A binder for this site on a type II toxin-antitoxin system RelE/ParE family toxin from Actinomadura faces a mixed chemical problem. The target's Trp29, Met41, Met47 and Val51 offer nonpolar surface, while charged residues such as its Arg24, Lys34, Asp55 and Asp59 need water or a polar partner. The binder is a nanobody, numbered sequentially along its chain, and every change is made to it. All structures and binding outcomes here come from computation, not experiment.

Target sequence: MGGGGPTGGDVPRGGHALPARGNRVKIEWSPAAKRSAARFMRDQDGMCRLVAAIDRLADDPRPPDAFIRGEYHRLRIGPYRVMYLIQDQLITIDHVDRIADQGE

Starting nanobody: QVQLQESGGGSVQAGGSLRLSCVASGSGLIVLDVDWYRQAPGKQRELVAGIRINGRTNYGDFVKGRFTISRDNAKNTVYLQMDSLKPEDTAVYYCAADLMIFLSRSGTYWGHGTQVTVSS

Predicted complex (target, then binder):
């Protein structure tokens, strides 16, 4: 862990952090999801958009553009497709694929 | 090697403007939530503004619409536009960012700070 503080070093973030919105669902990435998504890390812009969209699931786990197949939810974010599971207050990101620019 | 670096500080007259930048550098990096803090001599550090990776923002009460936080995710950079500056805005400004490194959360990183001085 690196970082600095008011003068550098290991000073923890103090005061008010950016407040969490109430009723946010927790997001975890499975090891499989990390491995599948790692293939796309050179697409910095696309991967940042992906992570931002996944973060929005914490506020809205079942957006209307997500498809449901069995226990899995599937969401398209640009050229990427994210498969995830919802269990109580936890969203688990299961897999990330890249698809060709077809269909949207 | 992951680093956060602030820039854009300096001296301005009251009523003036400055734009601070916070740049994260390193391999496999995704910048999550970022806060700007400030600390004046003899005072406690206080939150100025925060921005989440999804773009949501919040501001300290003293900001009163004078500052705007924004981000450019492709450049791993967060900006703080500071307008209508007052002498009481004089402080060292720090950015603090939560980072993912190769899709694993890596904790909070802090910059070294940049001085902002506002003269009457």
């Amino acid at each position: 862990m690196g970082g600095g503080g008011p003068t550098g070093g290991d000073v923890p973030r103090g005061g008010h952090a950016l407040p969490a919105r109430g009723n946010r669902v927790k997001i975890e990435w499975s090891p499989a999801a990390k491995r599948s998504a790692a293939r796309f890390m050179r697409d910095q812009d696309g991967m940042c958009r992906l992570v931002a969209a996944i973060d929005r699931l914490a506020d809205d786990p079942r957006p209307p553009d997500a498809f449901i197949r069995g226990e899995y939810h599937r969401l398209r974010i640009g050229p990427y497709r994210v498969m995830y599971l919802i269990q109580d207050q936890l969203i688990t990101i299961d897999h990330v694929d890249r698809i060709a620019d077809q269909g949207e | 090697q992951v680093q956060l670096q602030e820039s854009g500080g300096g001296s301005v007259q009251a009523g003036g403007s400055l734009r601070l930048s916070c740049v994260a550098s390193g391999s496999g990096l995704i910048v999550l939530d970022v806060d700007w803090y400030r600390q004046a001599p003899g005072k406690q550090r206080e939150l100025v503004a925060g921005i989440r990776i999804n773009g949501r923002t919040n501001y300290g009460d003293f900001v009163k619409g004078r500052f705007t936080i924004s981000r450019d995710n492709a450049k791993n950079t967060v900006y703080l536009q500071m307008d209508s500056l007052k002498p009481e805005d004089t402080a060292v400004y720090y950015c603090a960012a939560d980072l993912m490194i190769f899709l694993s959360r890596s904790g909070t990183y802090w910059g070294h700070g940049t001085q902002v001085t506002v003269s009457s």

Round 1 makes G50D and R56F in CDR2. Gly50 has no steady contact, while Arg56 pairs with target Asp59 near target Arg21 and Arg24. The predicted effect on binding, judged against the starting design, is neutral, so neither change is kept. Neither new side chain engages the target. Relief of repulsion between arginines may offset the lost salt bridge.

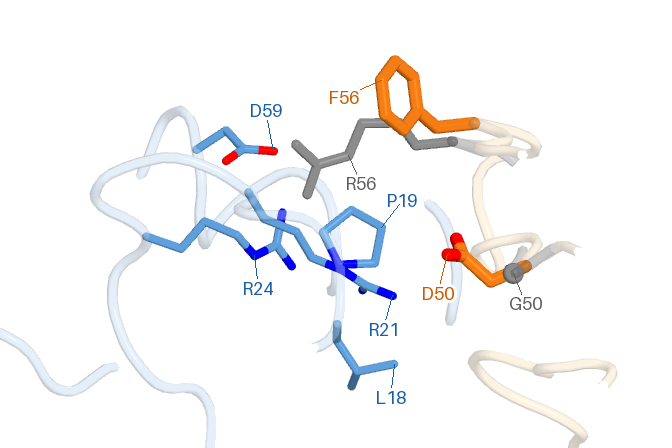
R56F and G50D beside target Arg21, Arg24 and Asp59, with old side chains gray, new ones orange and target residues blue. In every panel, a dashed line is a polar contact in that particular model; the description keeps to bonds found in a majority of the models.

Round 2 combines N54S in CDR2 with D98K in CDR3. Asn54 hydrogen-bonds to target Asp55 and Arg56, and Asp98 pairs with target Arg13. The computed consequence for complex formation is a gain, making this the running best. Ser54 only grazes target Ala52, Lys98 finds no partner, and the shifted binder loses its salt bridges to target Arg13. Although binder Ile30 reaches target Met47, the contacts do not readily explain the gain.

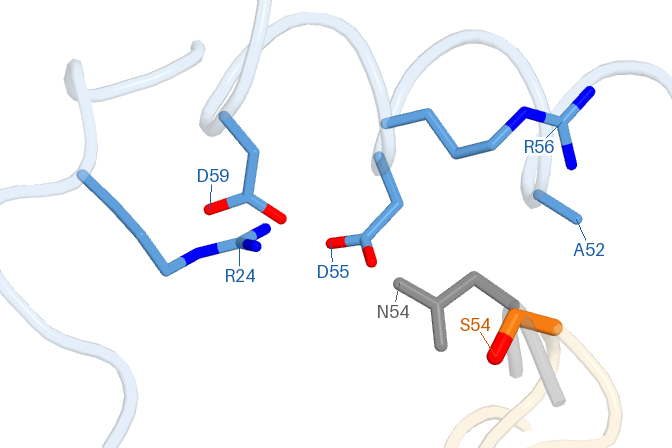
N54S near target Ala52, Asp55 and Arg56.

Round 3 introduces G28I, R52S and L103F, one in each CDR. Gly28 grazes target Met41, Arg52 lies against target Leu18 near Arg21, and Leu103 contacts target Trp29, Lys34, Ala37 and Met41. In silico, this looks like an upgrade, and all three carry forward. Ile28 rests on target Met41, Phe103 extends to target Met47 and Val51, and both Ser52 and Ser54 hydrogen-bond to target Asp55. Fuller nonpolar burial and less charge repulsion may both contribute.

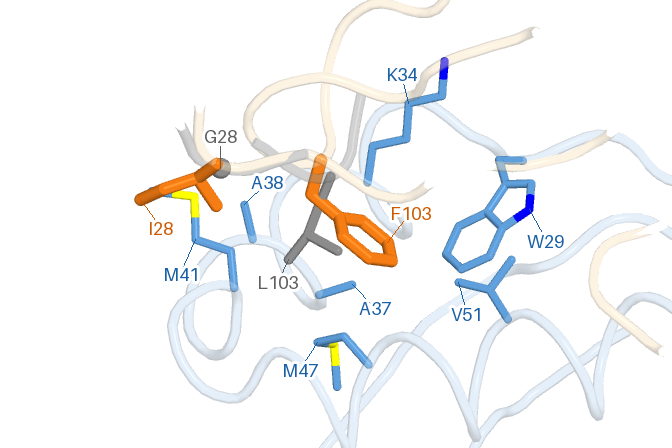
L103F and G28I among target Trp29, Met41, Met47 and Val51, with the old binder overlaid on the new pose.

Round 4 makes R56S and F102L. Binder Arg56 now pairs with target Asp55 and Asp59, and Phe102 in CDR3 covers target Met41. According to the structural model, binding decreases, and the pair is dropped. Ser56 holds nothing, Leu102 only brushes target Lys34, and Ser52 loses its hydrogen bond. The arginine, dispensable in round 1, may matter more in this pose.

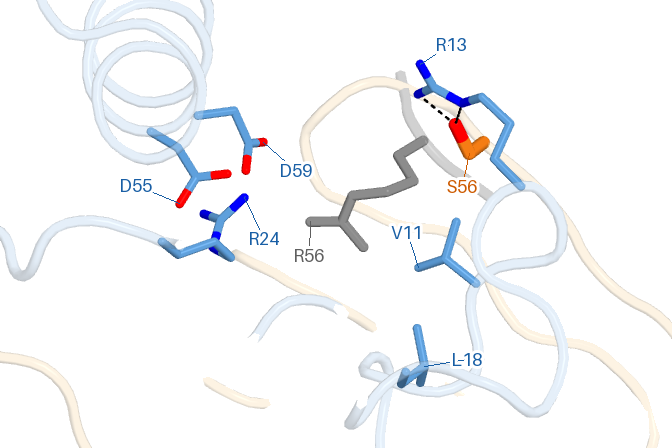
R56S near target Arg24, Asp55 and Asp59.

Round 5 tests S52Q, I53Y and F103S. Ser52 hydrogen-bonds to target Asp55, Ile53 in CDR2 lies on target Val51, Ala52 and Asp55, and Phe103 covers the patch around target Trp29. Against the running best, the predicted effect is a large reduction. No reliable pose emerges, but crowding CDR2 while removing the CDR3 ring could undermine both contact areas.

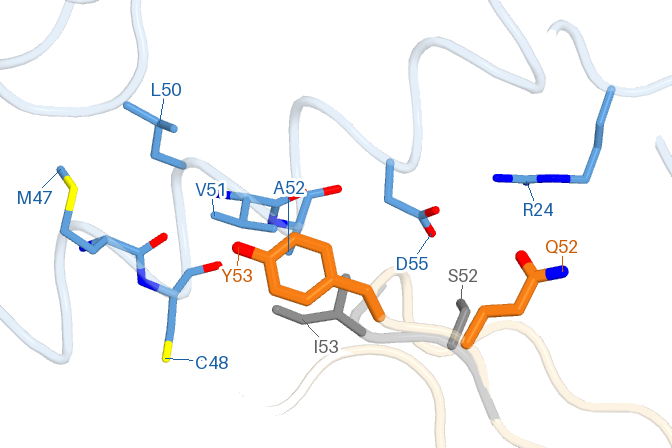
I53Y and S52Q near target Val51, Ala52 and Asp55, with the variant overlaid on the earlier pose.

Round 6 alters CDR1 with I28A and L29E. Ile28 rests on target Met41, and the Leu29 backbone hydrogen-bonds to target Gln44. The modelled consequence is a large loss. Glu29 keeps the backbone bond, but Ala28 scarcely reaches the methionine. Reduced nonpolar cover is a plausible cause, and the added charge may contribute.

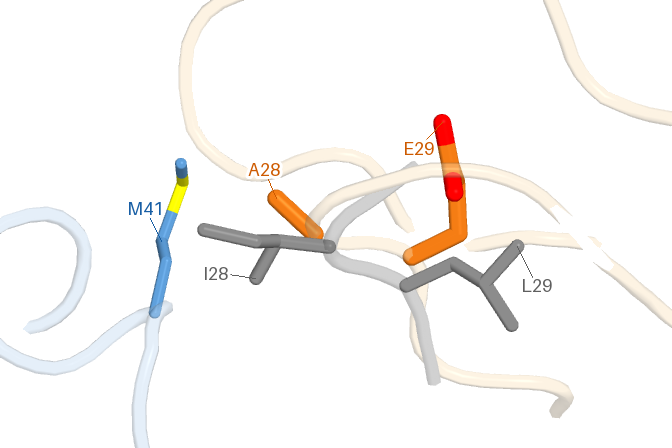
I28A and L29E near target Met41, with the old binder overlaid on the new pose.

Round 7 pairs L32F in CDR1 with S104N in CDR3. The old residues lightly touch target Val51 and Lys34, respectively. Checked computationally, this looks like a major downgrade. Both new side chains meet those partners more fully, but Phe103 loses target Trp29, Ala37 and Met47. The added bulk seems to displace a more valuable contact.

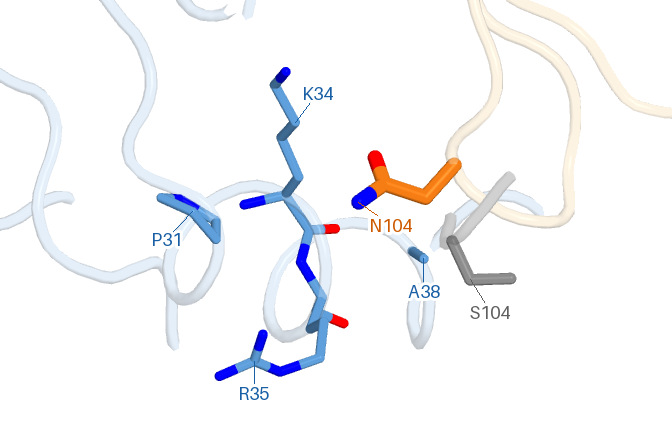
S104N near target Lys34, Arg35 and Ala38.

Round 8 makes L29Q, S54Y and R56K. Leu29 bonds through its backbone to target Gln44, Ser54 hydrogen-bonds to target Asp55, and binder Arg56 pairs with target Asp55 and Asp59. The model predicts much weaker binding. Tyr54 still bonds to the aspartate, but Gln29 and Ser52 lose their hydrogen bonds and Lys56 has no steady partner. Positive charge alone apparently does not reproduce arginine's reach and geometry.

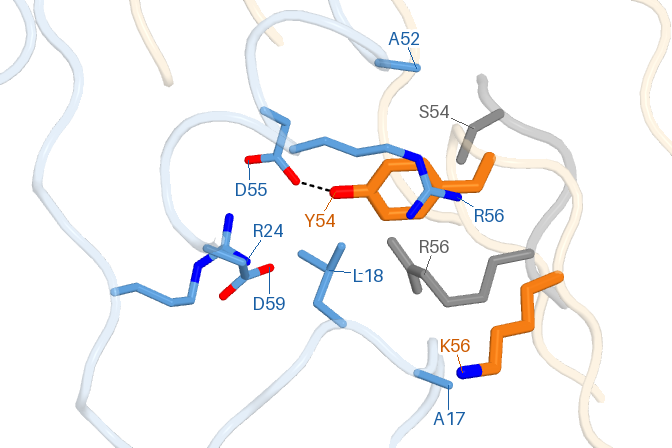
S54Y and R56K near target Asp55, Arg56 and Asp59.

Round 9 combines I28L, I53Y and S54F. Ile28 contacts target Met41, while Ile53 and Ser54 lie against the helix bearing target Ala52 and Asp55. The expected effect relative to the running best is a large reduction. The model gives no dependable pose, perhaps because adjacent aromatic rings cannot fit where CDR2 approaches the helix so closely.

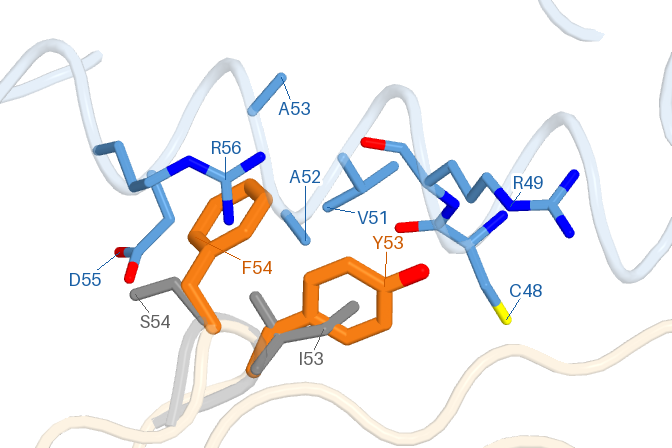
I53Y and S54F near target Val51, Ala52 and Asp55, with the variant overlaid on the earlier pose.

Round 10 changes CDR3 with L99I, I101L and F102S. Of the old residues, only Phe102 steadily touches the target, at Met41. The predicted consequence for the complex is a gain, and this becomes the running best. Ile99 makes no steady contact, and Leu101 and Ser102 only skim the methionine. Removing the ring may let the other loops settle, since Ile30 gains target Met41, Ile28 target Gln44 and Ile53 target Cys48.

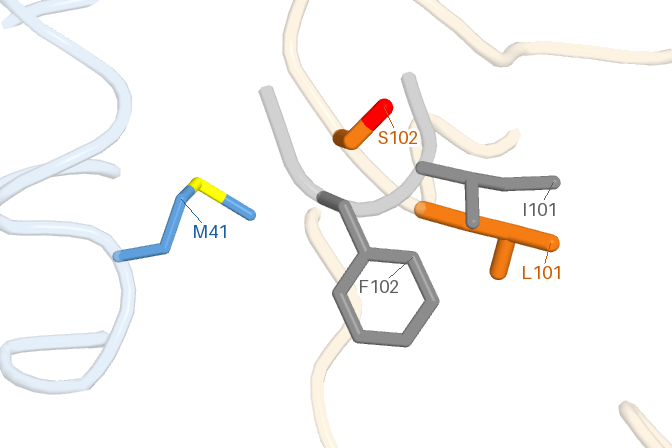
F102S and I101L beside target Met41.

Round 11 tests L29F and S104D. Leu29 supplies its backbone bond to target Gln44, and Ser104 grazes target Lys34. In silico, the result looks about even, and the running best stands. Phe29 keeps the bond and spreads over target Met41 and Met47, while Asp104 forms a salt bridge with the lysine. The cost of desolvating those charges, and Ile28's lost contact with target Gln44, may cancel the additions.

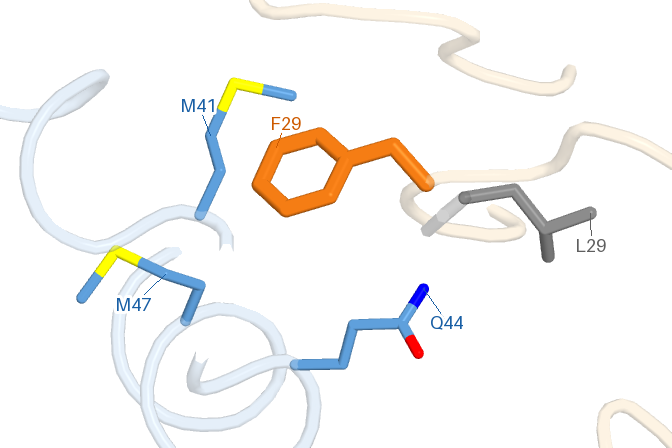
L29F beside target Met41, Gln44 and Met47.

Round 12 makes I28L, L29P and R56K. Ile28 contacts target Met41 and Gln44, Leu29 bonds to that glutamine, and binder Arg56 pairs with target Asp59. According to the model, binding falls sharply. Leu28 and Pro29 merely brush the glutamine, and Lys56 touches the aspartate without a salt bridge. Proline lacks a backbone NH and restricts the loop, which may compound the other losses.

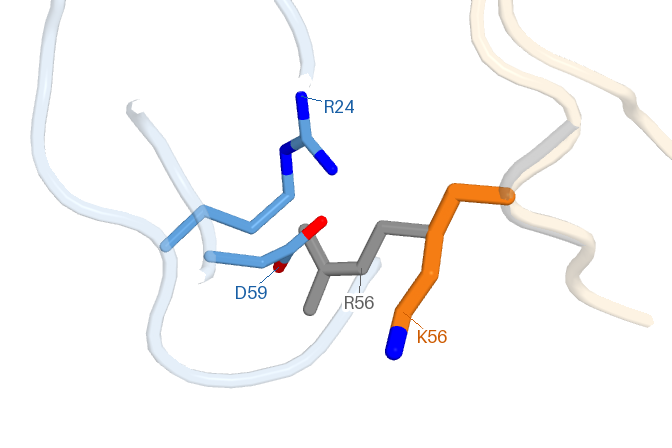
R56K near target Arg24 and Asp59, with the old binder overlaid on the new pose.

Round 13 introduces L29Y, I53V and S102L. Leu29 bonds to target Gln44, Ile53 spans target Cys48, Val51, Ala52 and Asp55, and Ser102 skims target Met41. Compared with the running best, the computed effect is a large reduction, with no trustworthy pose. Valine may underfill the helix contact while leucine returns bulk to position 102, but the cause is unresolved.

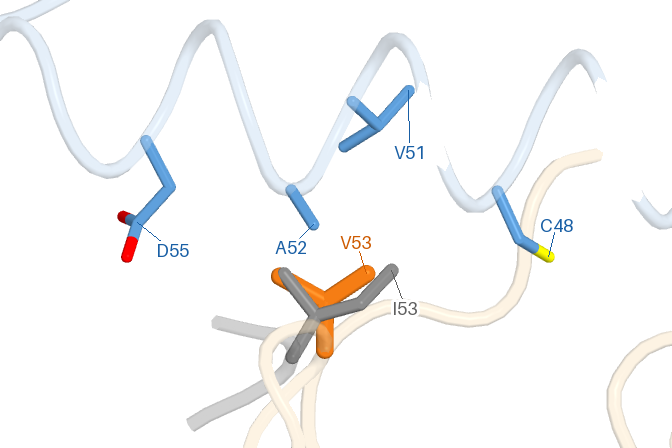
I53V near target Cys48, Val51, Ala52 and Asp55.

Round 14 combines I53L, S102P and F103K. Ile53 lies along the target's Cys48 to Asp55 stretch, Ser102 skims target Met41, and Phe103 fills the patch around target Trp29. The predicted consequence is a large loss. Pro102 meets target Ala38 and Met41, but Leu53 retains only target Val51 and Ala52, and Lys103 makes no steady contact. A charged side chain is probably a poor match for that hydrophobic patch.

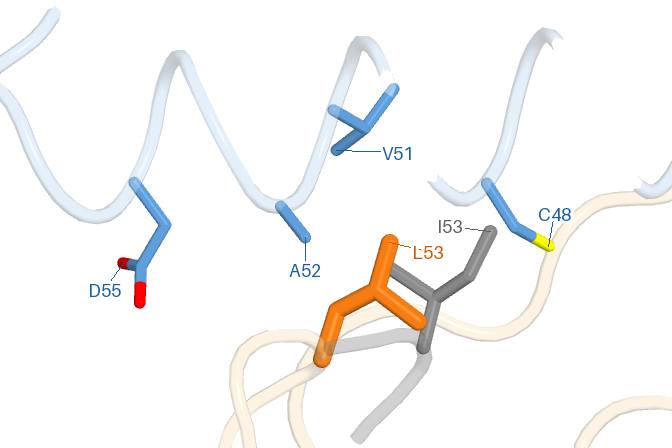
I53L near target Cys48, Val51, Ala52 and Asp55.

Round 15 makes S54K, L101F and S104E. Ser54 hydrogen-bonds to target Asp55 beside target Arg56, while Leu101 and Ser104 lightly touch target Met41 and Lys34, respectively. Assessed computationally, this looks like a severe downgrade. No pose is placed with confidence. All three side chains grow, and lysine may be crowded or repelled by the target arginine.

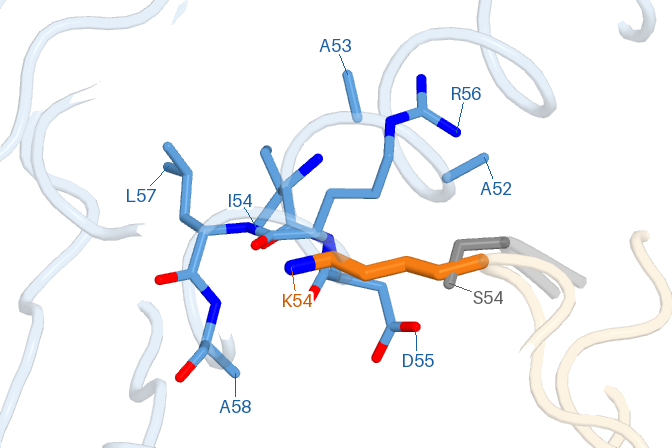
S54K near target Ala52, Asp55 and Arg56, with the variant overlaid on the earlier pose.

Round 16 pairs I30E in CDR1 with S54F. Ile30 lies on target Met41 and Met47, and Ser54 bonds to target Asp55. The structural model predicts a steep decrease in binding and yields no convincing pose. Either a carboxylate against methionines or a ring in place of the small hydroxyl could be responsible.

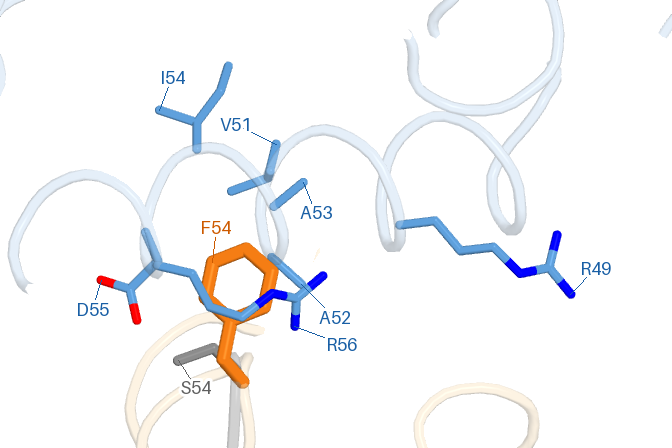
S54F near target Ala52, Asp55 and Arg56, with the variant overlaid on the earlier pose.

Round 17 tests L29G, S54H and F103I. Leu29 and Ser54 hydrogen-bond to target Gln44 and Asp55, respectively, and Phe103 reaches from target Trp29 to Val51. The modelled effect against the running best is a large reduction. Both bonds survive, and His54 adds one to target Asp59, but Ile103 falls short of target Met47 and Val51, and Ile28 leaves target Met41. Extra hydrogen bonding apparently cannot repay the lost packing.

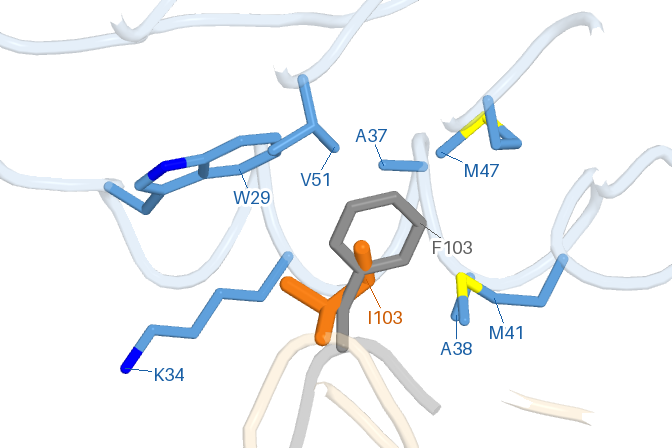
F103I among target Trp29, Met41, Met47 and Val51.

The best design overall comes from round 10 and carries G28I, R52S, N54S, D98K, L99I, I101L, F102S and L103F. It is predicted to bind far better than the start, with moderate confidence in the modelled interface.

Final nanobody: QVQLQESGGGSVQAGGSLRLSCVASGSILIVLDVDWYRQAPGKQRELVAGISISGRTNYGDFVKGRFTISRDNAKNTVYLQMDSLKPEDTAVYYCAAKIMLSFSRSGTYWGHGTQVTVSS

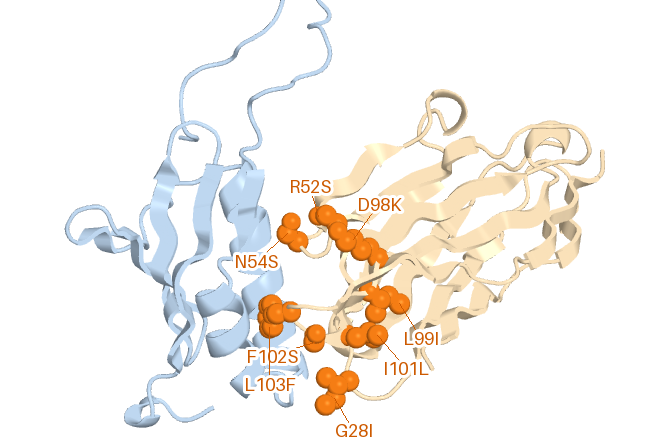
The final complex, with the target pale blue, the binder pale orange and side chains differing from the start as orange spheres.

Because no change is tested alone, individual preferences remain inferences. The predictions favor hydrophobic cover from all three loops: an aromatic ring at binder position 103 across target Trp29, Ala37, Met41, Met47 and Val51, isoleucines at 28 and 30 around target Met41, and isoleucine at 53 against target Cys48, Val51 and Ala52. At the polar edge, they favor small hydroxyl side chains at binder positions 52 and 54 for target Asp55, and arginine at 56 for target Asp59. Binder position 29 holds target Gln44 through its backbone and accommodates leucine or phenylalanine, while serine suits 102. The predictions disfavor bulk at 54, replacing Ile53 even with a similar residue, placing charge on the hydrophobic patch, and adding peripheral contacts that displace Phe103.